The target is large ribosomal subunit protein uL13, from Bilateria.

Target sequence: MGLSNRAIIIDGKNHLLGRLASIVAKKLLQGDKVVVLRAEEIVISGNFHRSKLKYMSFLRKRCNINPARGAFHYRAPGKIFWRTVRGMLPHKTNRGNEALKNLRAYEGVPAKYQKTKSLHAPSASRFRLQPRRKFCVVGRLSHEVGWQFQDVVAKLEAKRKVKGAAYFEQKKKMDKLAVQAKKNAAPKIAQYQKIIEALGYN

Starting nanobody, numbered sequentially along its chain: QVQLVESGGGLVQPGGSLRLSCAASRSTSLYFSSGWYRQAPGKERESVASHLFVWFIFYADSVKGRFTISRDNAKNTVYLQMNSLKPEDTAVYYCTTDRLDDDEDSWGQGTQVTVSS

Co-folded model of the target and the binder:
Amino acid sequence: MGLSNRAIIIDGKNHLLGRLASIVAKKLLQGDKVVVLRAEEIVISGNFHRSKLKYMSFLRKRCNINPARGAFHYRAPGKIFWRTVRGMLPHKTNRGNEALKNLRAYEGVPAKYQKTKSLHAPSASRFRLQPRRKFCVVGRLSHEVGWQFQDVVAKLEAKRKVKGAAYFEQKKKMDKLAVQAKKNAAPKIAQYQKIIEALGYN
Amino acid sequence: QVQLVESGGGLVQPGGSLRLSCAASRSTSLYFSSGWYRQAPGKERESVASHLFVWFIFYADSVKGRFTISRDNAKNTVYLQMNSLKPEDTAVYYCTTDRLDDDEDSWGQGTQVTVSS
Repeated sequence: MGLSNRAIIIDGKNHLLGRLASIVAKKLLQGDKVVVLRAEEIVISGNFHRSKLKYMSFLRKRCNINPARGAFHYRAPGKIFWRTVRGMLPHKTNRGNEALKNLRAYEGVPAKYQKTKSLHAPSASRFRLQPRRKFCVVGRLSHEVGWQFQDVVAKLEAKRKVKGAAYFEQKKKMDKLAVQAKKNAAPKIAQYQKIIEALGYN
Repeated sequence: QVQLVESGGGLVQPGGSLRLSCAASRSTSLYFSSGWYRQAPGKERESVASHLFVWFIFYADSVKGRFTISRDNAKNTVYLQMNSLKPEDTAVYYCTTDRLDDDEDSWGQGTQVTVSS
């Protein structure tokens, strides 16, 4: 019961929109809570210009049909991801609706999650694309169609990466010291192993 | 409101093929999310294949490689080609569209697909 309620935290960077959304939808239906970070770094395979034109056409139709409910709130990378997952769920059922409530998608990395390790989903990695296959980053697409917060997210992410890089270098130094300490101790361990083997123990 | 009419269901032997059609009353259903769901007796409705937004085609793992979704914009029709059918594919198949502003979607009446010898 309690262990199944812990959130799965996934880094969106270098993940294909459709494949990642499919994995997330499956986990939501299993009862998991999922948090997707850096939704602006999720990628869509295909040409940027074509993707922009398709999305602009979609946004214009929404505005024309229901101006009061315009599509501006769907321009953010997190909302694009959320809508993609929603389309893979049985959203007219209680189970589908409850599953969707367990999804959180963010641009950048909120303070709540900055000290938490995030996971990768290798099967959704953009590196599964054939070499030279074109792709576009959702954050750029969102920016080009009216999302106003790209620069703010970029500044916050740059600050976070500086702090993270400093921490990583300190940890790397400590890990090297730990490896050297193990090497310094190895002759004594080998001496004990020879004694054990001489006594007939294996 | 868009009206959706499914056709092409029926009884088929394992390994056989069927092609489902979904005719829409107007073309706007083809610019949003549209696709196919199915519901087997005693089970919850599940997504089978969908054209999501303008970018992505989704297939459930259980049908990937066997089913193909396509569309004919001139006829306002969405198709589901089902090959290598298995008894587990027996269900009522529904064509559906999904509106982005959340308050309304359209479902057809469903078409029965039965796979048995």

Every structure and binding outcome described here is computed rather than measured.

The first candidate is p.Tyr31His, and the predicted outcome is a loss of affinity relative to the parent sequence, meaning the best design so far. The swap puts a smaller, more polar ring in the binder's CDR1 loop. Neither version has a reliable position on the target, so no contact explains the loss.

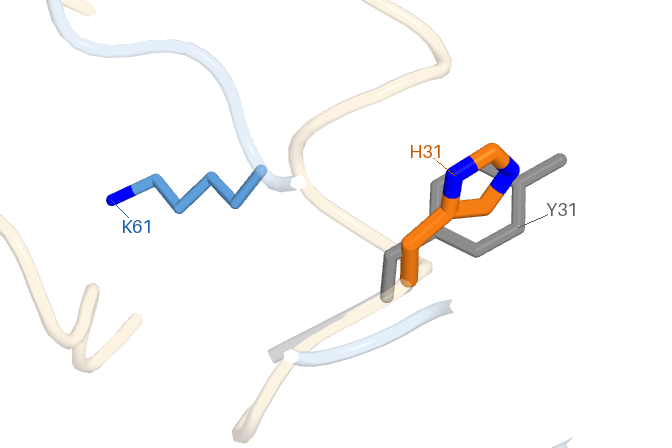
The p.Tyr31His swap is shown with target Lys61, with the old side chain gray, the new one orange and the target blue. In every panel, a dashed line is a polar contact in that particular model; the text counts only contacts that most of the models share.

With p.Tyr31Trp + p.Phe32Leu + p.Asp105Trp, interaction with the target is expected to be disfavoured. One CDR1 ring grows, its neighbour becomes aliphatic, and a CDR3 acid gives way to an indole. The binder's placement stays uncertain, and no single swap can be blamed.

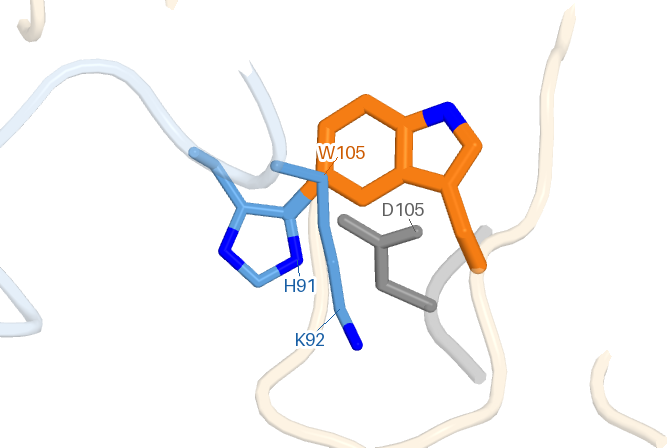
The p.Asp105Trp swap is shown with target His91 and Lys92.

Carrying p.Phe58Val + p.Leu100Gly + p.Asp105Thr, the binder forms a weaker predicted interaction than the parent sequence does. It gives up hydrophobic surface in CDR2 and CDR3, along with a negative charge, and still finds no clear binding mode.

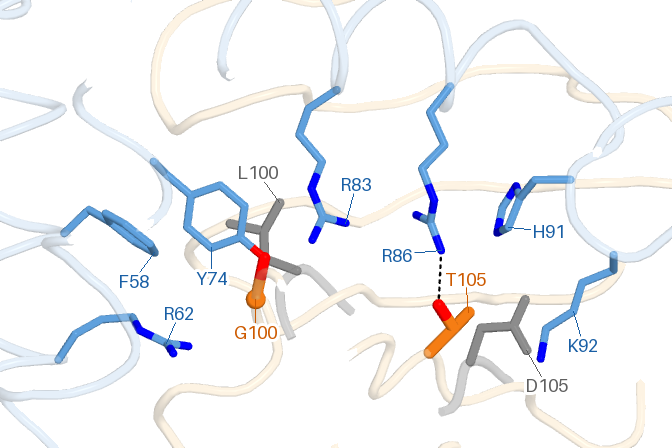
The p.Leu100Gly + p.Asp105Thr swaps appear with target Phe58, Tyr74, His91 and Lys92.

With p.Phe58Arg, the binder is modelled to bind worse than the parent sequence. A flexible cation replaces a CDR2 ring. Lost aromatic surface may matter, but there are no dependable contacts to confirm it.

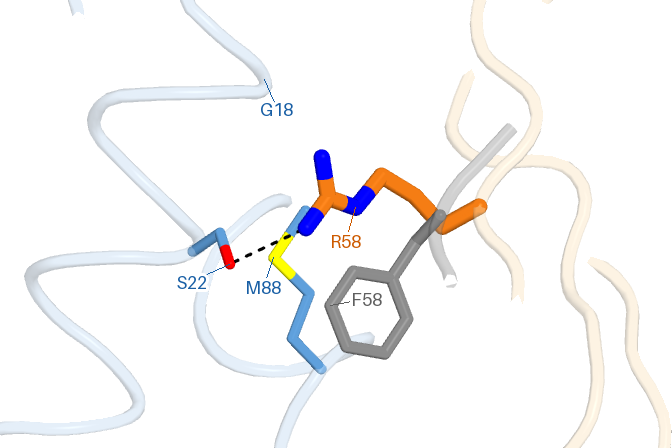
The p.Phe58Arg swap appears with target Gly18, Ser22 and Met88.

When p.Leu100Arg goes into the binder, predicted affinity falls. This also trades a hydrophobic side chain for a positive charge, now in CDR3, and the complex remains unresolved.

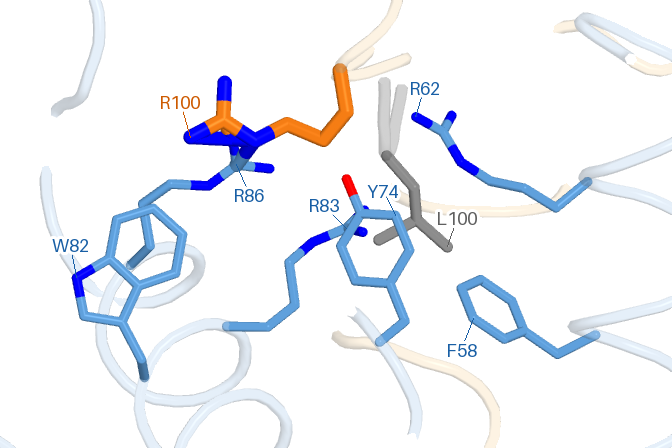
The p.Leu100Arg swap is drawn with target Phe58, Arg62, Tyr74 and Arg83.

Relative to the parent sequence, p.Asp98Glu is predicted to bind worse. The CDR3 acid keeps its charge and gains a methylene group, which suggests that length matters here, although the models are too uncertain to show why.

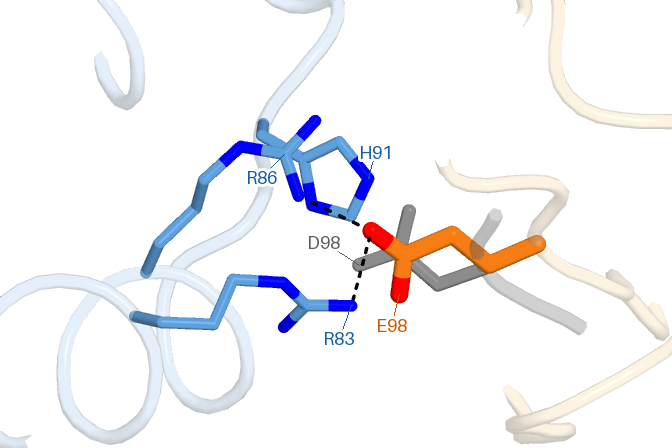
The p.Asp98Glu swap is drawn with target Arg83, Arg86 and His91.

For p.Phe32Leu alone, the predicted outcome is essentially unchanged affinity, and the parent sequence stays. Leucine keeps this CDR1 position hydrophobic, again without a settled pose. The earlier loss involving this swap therefore probably comes from the accompanying tryptophans or from the combination.

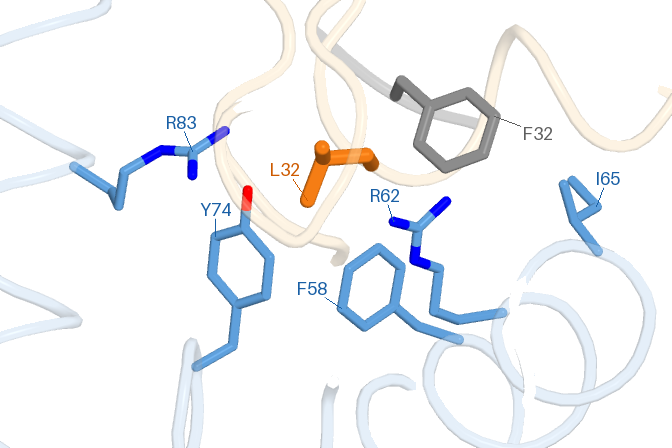
The p.Phe32Leu swap is shown with target Phe58, Tyr74 and Arg83.

With p.Val54Glu, interaction with the target is computed to be disfavoured. A small, branched CDR2 side chain becomes longer and charged, but no trustworthy interface is available to explain the cost.

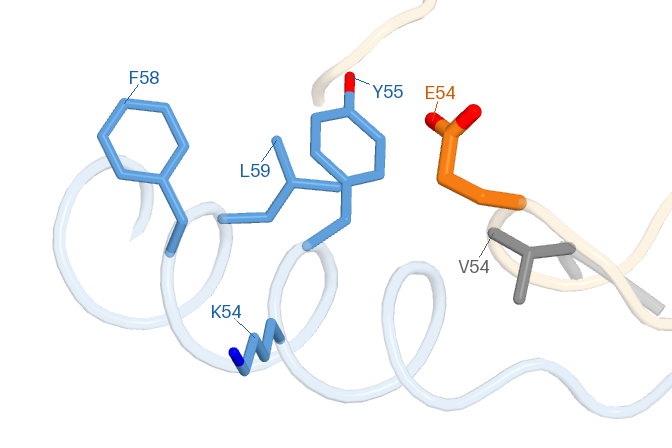
The p.Val54Glu swap appears with target Lys54, Tyr55, Phe58 and Leu59.

Carrying p.Phe56His + p.Arg99Glu + p.Asp102Val, the binder forms a predicted interaction that roughly matches that of the parent sequence. Unlike the parent, it has identifiable contacts. Binder His56 rests against target Gly18, Glu99 forms a salt bridge with target Arg62 and a backbone hydrogen bond to target Arg83, and Val102 grazes target Tyr74 and Arg83. These plausible contacts bring no clear advantage, and the swaps are dropped.

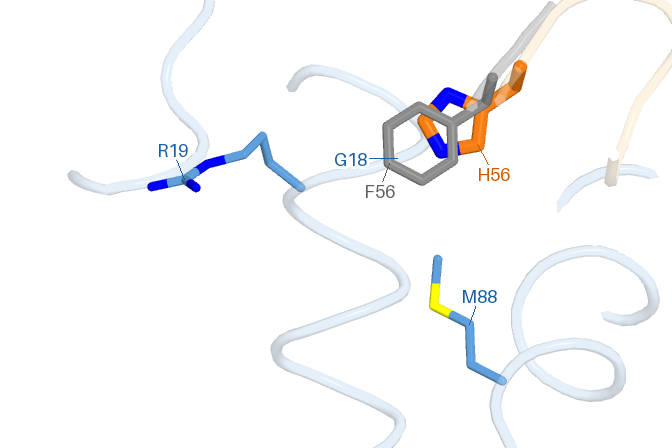
The p.Phe56His swap appears with target Gly18, Arg19 and Met88.

With p.Leu52Gly + p.Leu100Phe + p.Asp102Ser, the binder is expected to bind worse than the parent sequence. CDR2 loses a side chain, while CDR3 gains a ring and sheds a charge. Without a credible pose, the cause stays open.

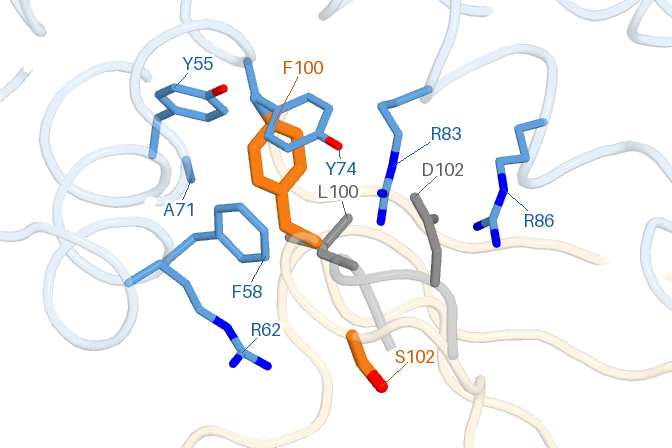
The p.Leu100Phe + p.Asp102Ser swaps are drawn with target Phe58, Ala71, Tyr74 and Arg83.

When p.Phe58Tyr is introduced, predicted affinity holds about level, and the parent sequence is retained. Placement is still uncertain. However, tyrosine is tolerated at binder position 58, whereas arginine and the combination containing valine are not, which suggests a preference for a ring.

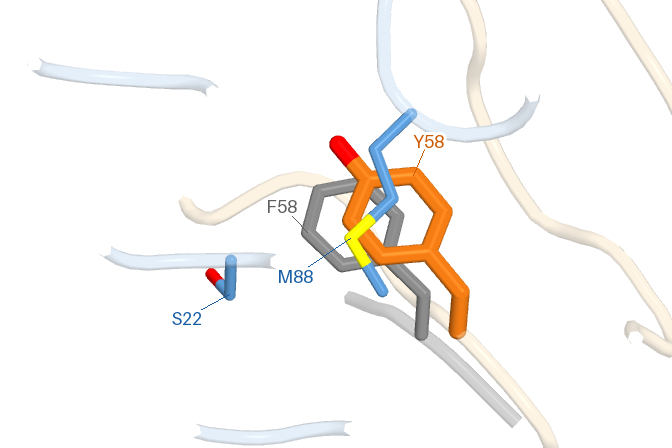
The p.Phe58Tyr swap is drawn with target Ser22 and Met88.

Relative to the parent sequence, p.Leu52Phe + p.Phe53Met + p.Val54Thr is predicted to bind far better, and all three swaps are carried forward. Previously unplaced, CDR2 now settles against target helices. Binder Phe52 lies on target Thr84, Gly87 and Met88, Met53 fits against target Lys54, Tyr55 and Phe58, and Thr54 meets target Lys54.

Because target Gly87 has no side chain, it plausibly leaves room for a flat ring. Flexible methionine can adapt to aromatic neighbours, and threonine offers valine's shape with a polarity better suited to a nearby lysine. The credit nonetheless belongs to the set, since none of these swaps is tested alone.

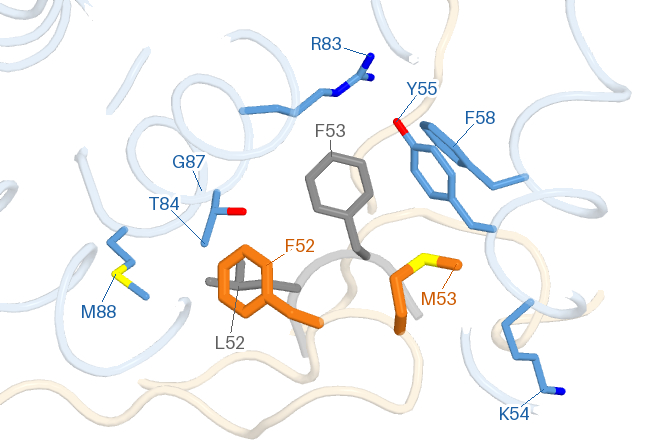
The p.Leu52Phe + p.Phe53Met swaps are shown with target Lys54, Tyr55, Phe58, Thr84, Gly87 and Met88.

For p.Ser29Lys + p.Tyr31Arg + p.Phe56Arg, the predicted outcome is a large loss of affinity. In the new parent sequence, Ser29 and Tyr31 only brush target Lys54 and Phe58, respectively, while binder Phe56 nestles against target Leu17, Gly18, Thr84 and Met88. After the swaps, no reliable pose survives. Lost hydrophobic packing and repulsion from this basic surface are both reasonable explanations.

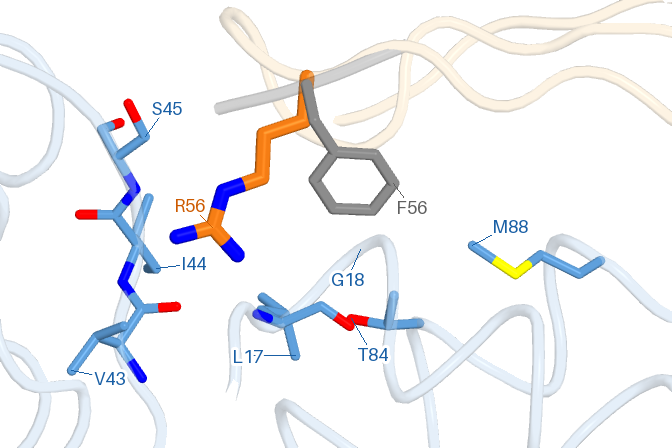
The p.Phe56Arg swap, with the variant laid onto the parent's pose, appears with target Leu17, Gly18, Thr84 and Met88.

With p.Trp55Gly + p.Asp98Glu + p.Arg99Asp, interaction is expected to be strongly disfavoured. The parent's Trp55 fills a largely hydrophobic site formed by target Leu17, Ile44, Ser51, Tyr55, Ile80 and Leu141, whereas Gly55 merely skims target Phe48 and Lys52. Binder Asp98 forms salt bridges with target Arg83 and Arg86, but Glu98 keeps only the latter. Binder position 99 retains its backbone hydrogen bond to target Arg83.

The pose also shifts, bringing binder Thr54 onto target Leu17 and Ile44 and taking binder Phe56 off that leucine. Emptying the tryptophan's site is probably costly, although its share cannot be separated out.

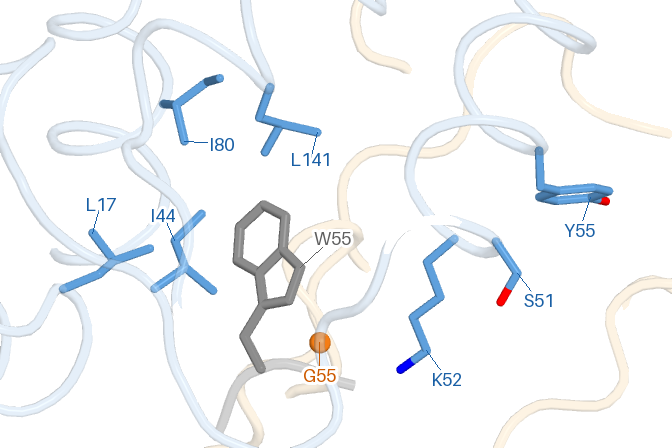
The p.Trp55Gly swap is shown with target Leu17, Ile44, Ser51, Tyr55, Ile80 and Leu141.

Carrying p.Phe32Glu + p.Phe52Leu + p.Asp102Tyr, the binder forms a far weaker modelled interaction than the parent sequence does. The swaps remove the Phe32 ring from target Tyr55, Phe58, Arg83 and Thr84, and the Phe52 ring from the surface around target Gly87. The parent's Asp102 has only glancing contact with target Tyr74 and Arg83. The candidate has no dependable pose, plausibly because so much aromatic packing disappears at once.

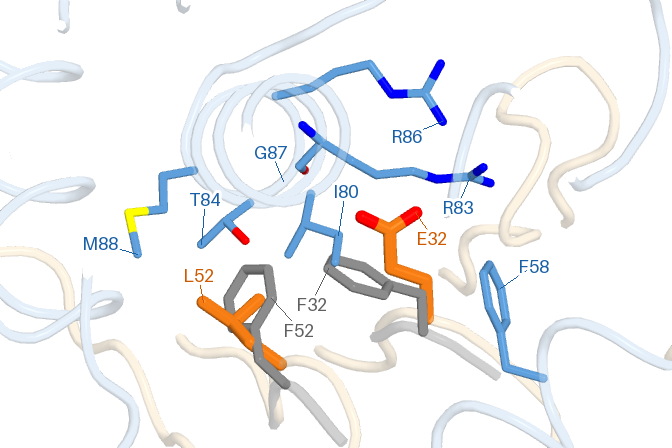
The p.Phe32Glu + p.Phe52Leu swaps, with the variant laid onto the parent's pose, appear with target Phe58, Arg83, Thr84, Gly87 and Met88.

With p.Arg99Trp, the binder is predicted to bind far worse than the parent sequence. The backbone hydrogen bond to target Arg83 is lost, and the tryptophan only brushes target Arg83 and Arg86. As the binder shifts, its Phe32 leaves target Arg83 and Thr84 for Ser57 and Lys61, and its Phe52 trades target Thr84 for Tyr55. Glutamate and aspartate both allow the backbone bond in earlier candidates, so the indole's bulk may be what disturbs the loop.

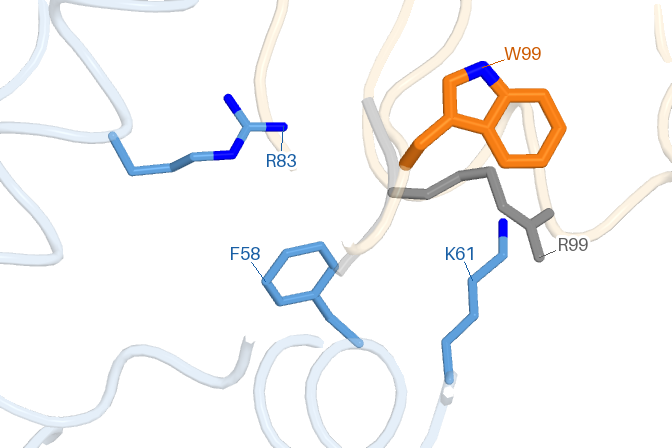
The p.Arg99Trp swap is drawn with target Phe58, Lys61 and Arg83.

When p.Leu30Asn goes into the binder, predicted affinity rises, and the swap joins the parent sequence. Leucine at this CDR1 position only grazes target Ser57, Phe58 and Lys61. Asparagine forms a hydrogen bond to that serine and rests against the lysine. An amide appears to suit this polar patch well enough to outweigh a hydrogen bond lost between binder Tyr37 and target His91.

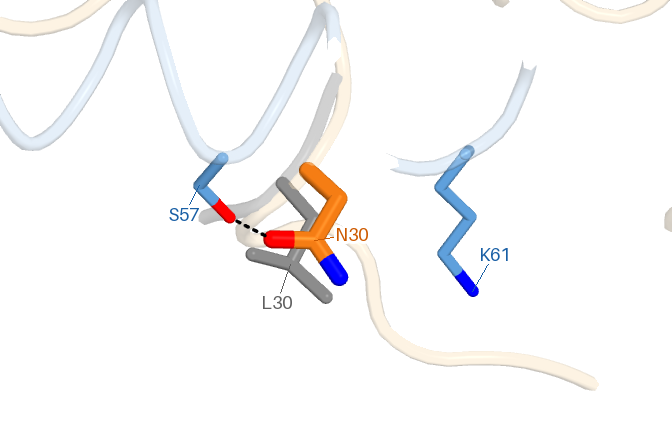
The p.Leu30Asn swap is shown with target Ser57 and Lys61.

Relative to the parent sequence, p.Phe58Tyr + p.Leu100Phe + p.Asp105Pro is expected to bind far worse. In the parent, binder Phe58 lies against target Ser22 and Met88, and Leu100 against target Phe58, Leu59, Ala71 and Tyr74. Binder Asp105 makes a hydrogen bond to target His91 and a backbone hydrogen bond to target Lys92.

After the swaps the binder relocates: Tyr58 meets target Phe149, Phe100 meets target Arg104, and Pro105 meets target Arg69 and His73. CDR1 also loses contacts with target Lys54, Tyr55 and Phe58. Since p.Phe58Tyr alone is neutral in the starting sequence, the larger ring and rigid proline in CDR3 are likelier causes, though that neutrality may not carry over.

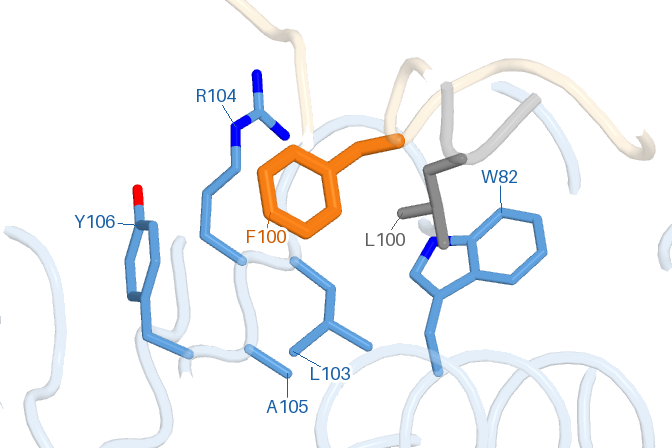
The p.Leu100Phe swap, with the old binder laid onto the new pose, appears with target Trp82, Leu103, Arg104 and Tyr106.

The best design overall carries p.Leu30Asn + p.Leu52Phe + p.Phe53Met + p.Val54Thr. It has a confidently modelled interface and is predicted to bind far better than the starting nanobody.

Final sequence: QVQLVESGGGLVQPGGSLRLSCAASRSTSNYFSSGWYRQAPGKERESVASHFMTWFIFYADSVKGRFTISRDNAKNTVYLQMNSLKPEDTAVYYCTTDRLDDDEDSWGQGTQVTVSS

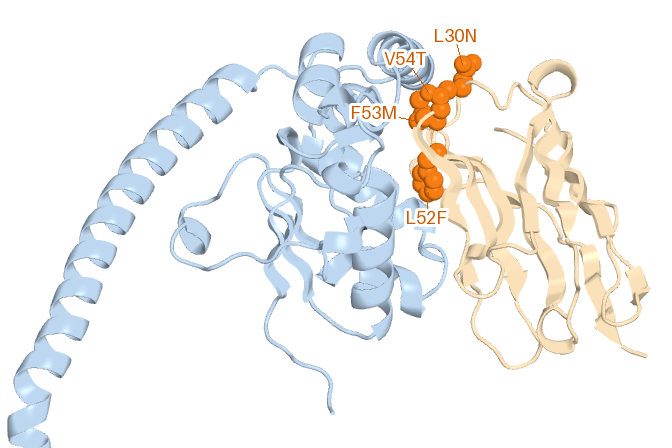
The whole final complex shows the target in pale blue and the binder in pale orange, with side chains that differ from the start as orange spheres.

Against this target, the predictions favour a hydrophobic centre built largely from CDR2. Binder Phe52, Met53 and Thr54 work as a set, Trp55 fills the site around target Ile44 and Ile80, and binder Phe56 and Phe58 gather around target Met88. An aromatic Phe32 and an aliphatic Leu100 extend the binder's packing over target Phe58.

Around that centre, the models favour short polar and acidic side chains: Asn30 for target Ser57, Asp98 for target Arg83 and Arg86, and Asp105 for target His91. The binder's framework contributes too, with Glu44 and Asp61 pairing with target Arg95 and Lys26, respectively, and Tyr37 hydrogen-bonding to the backbone of target Gly87 and Leu89.

The predictions argue against adding positive charge opposite this basic surface, stripping the central aromatic rings, lengthening binder Asp98, or placing tryptophan at binder position 99. They also favour leaving binder Leu100 and Asp105 alone, although the evidence for Asp105, as for most of the rings, comes only from combined swaps.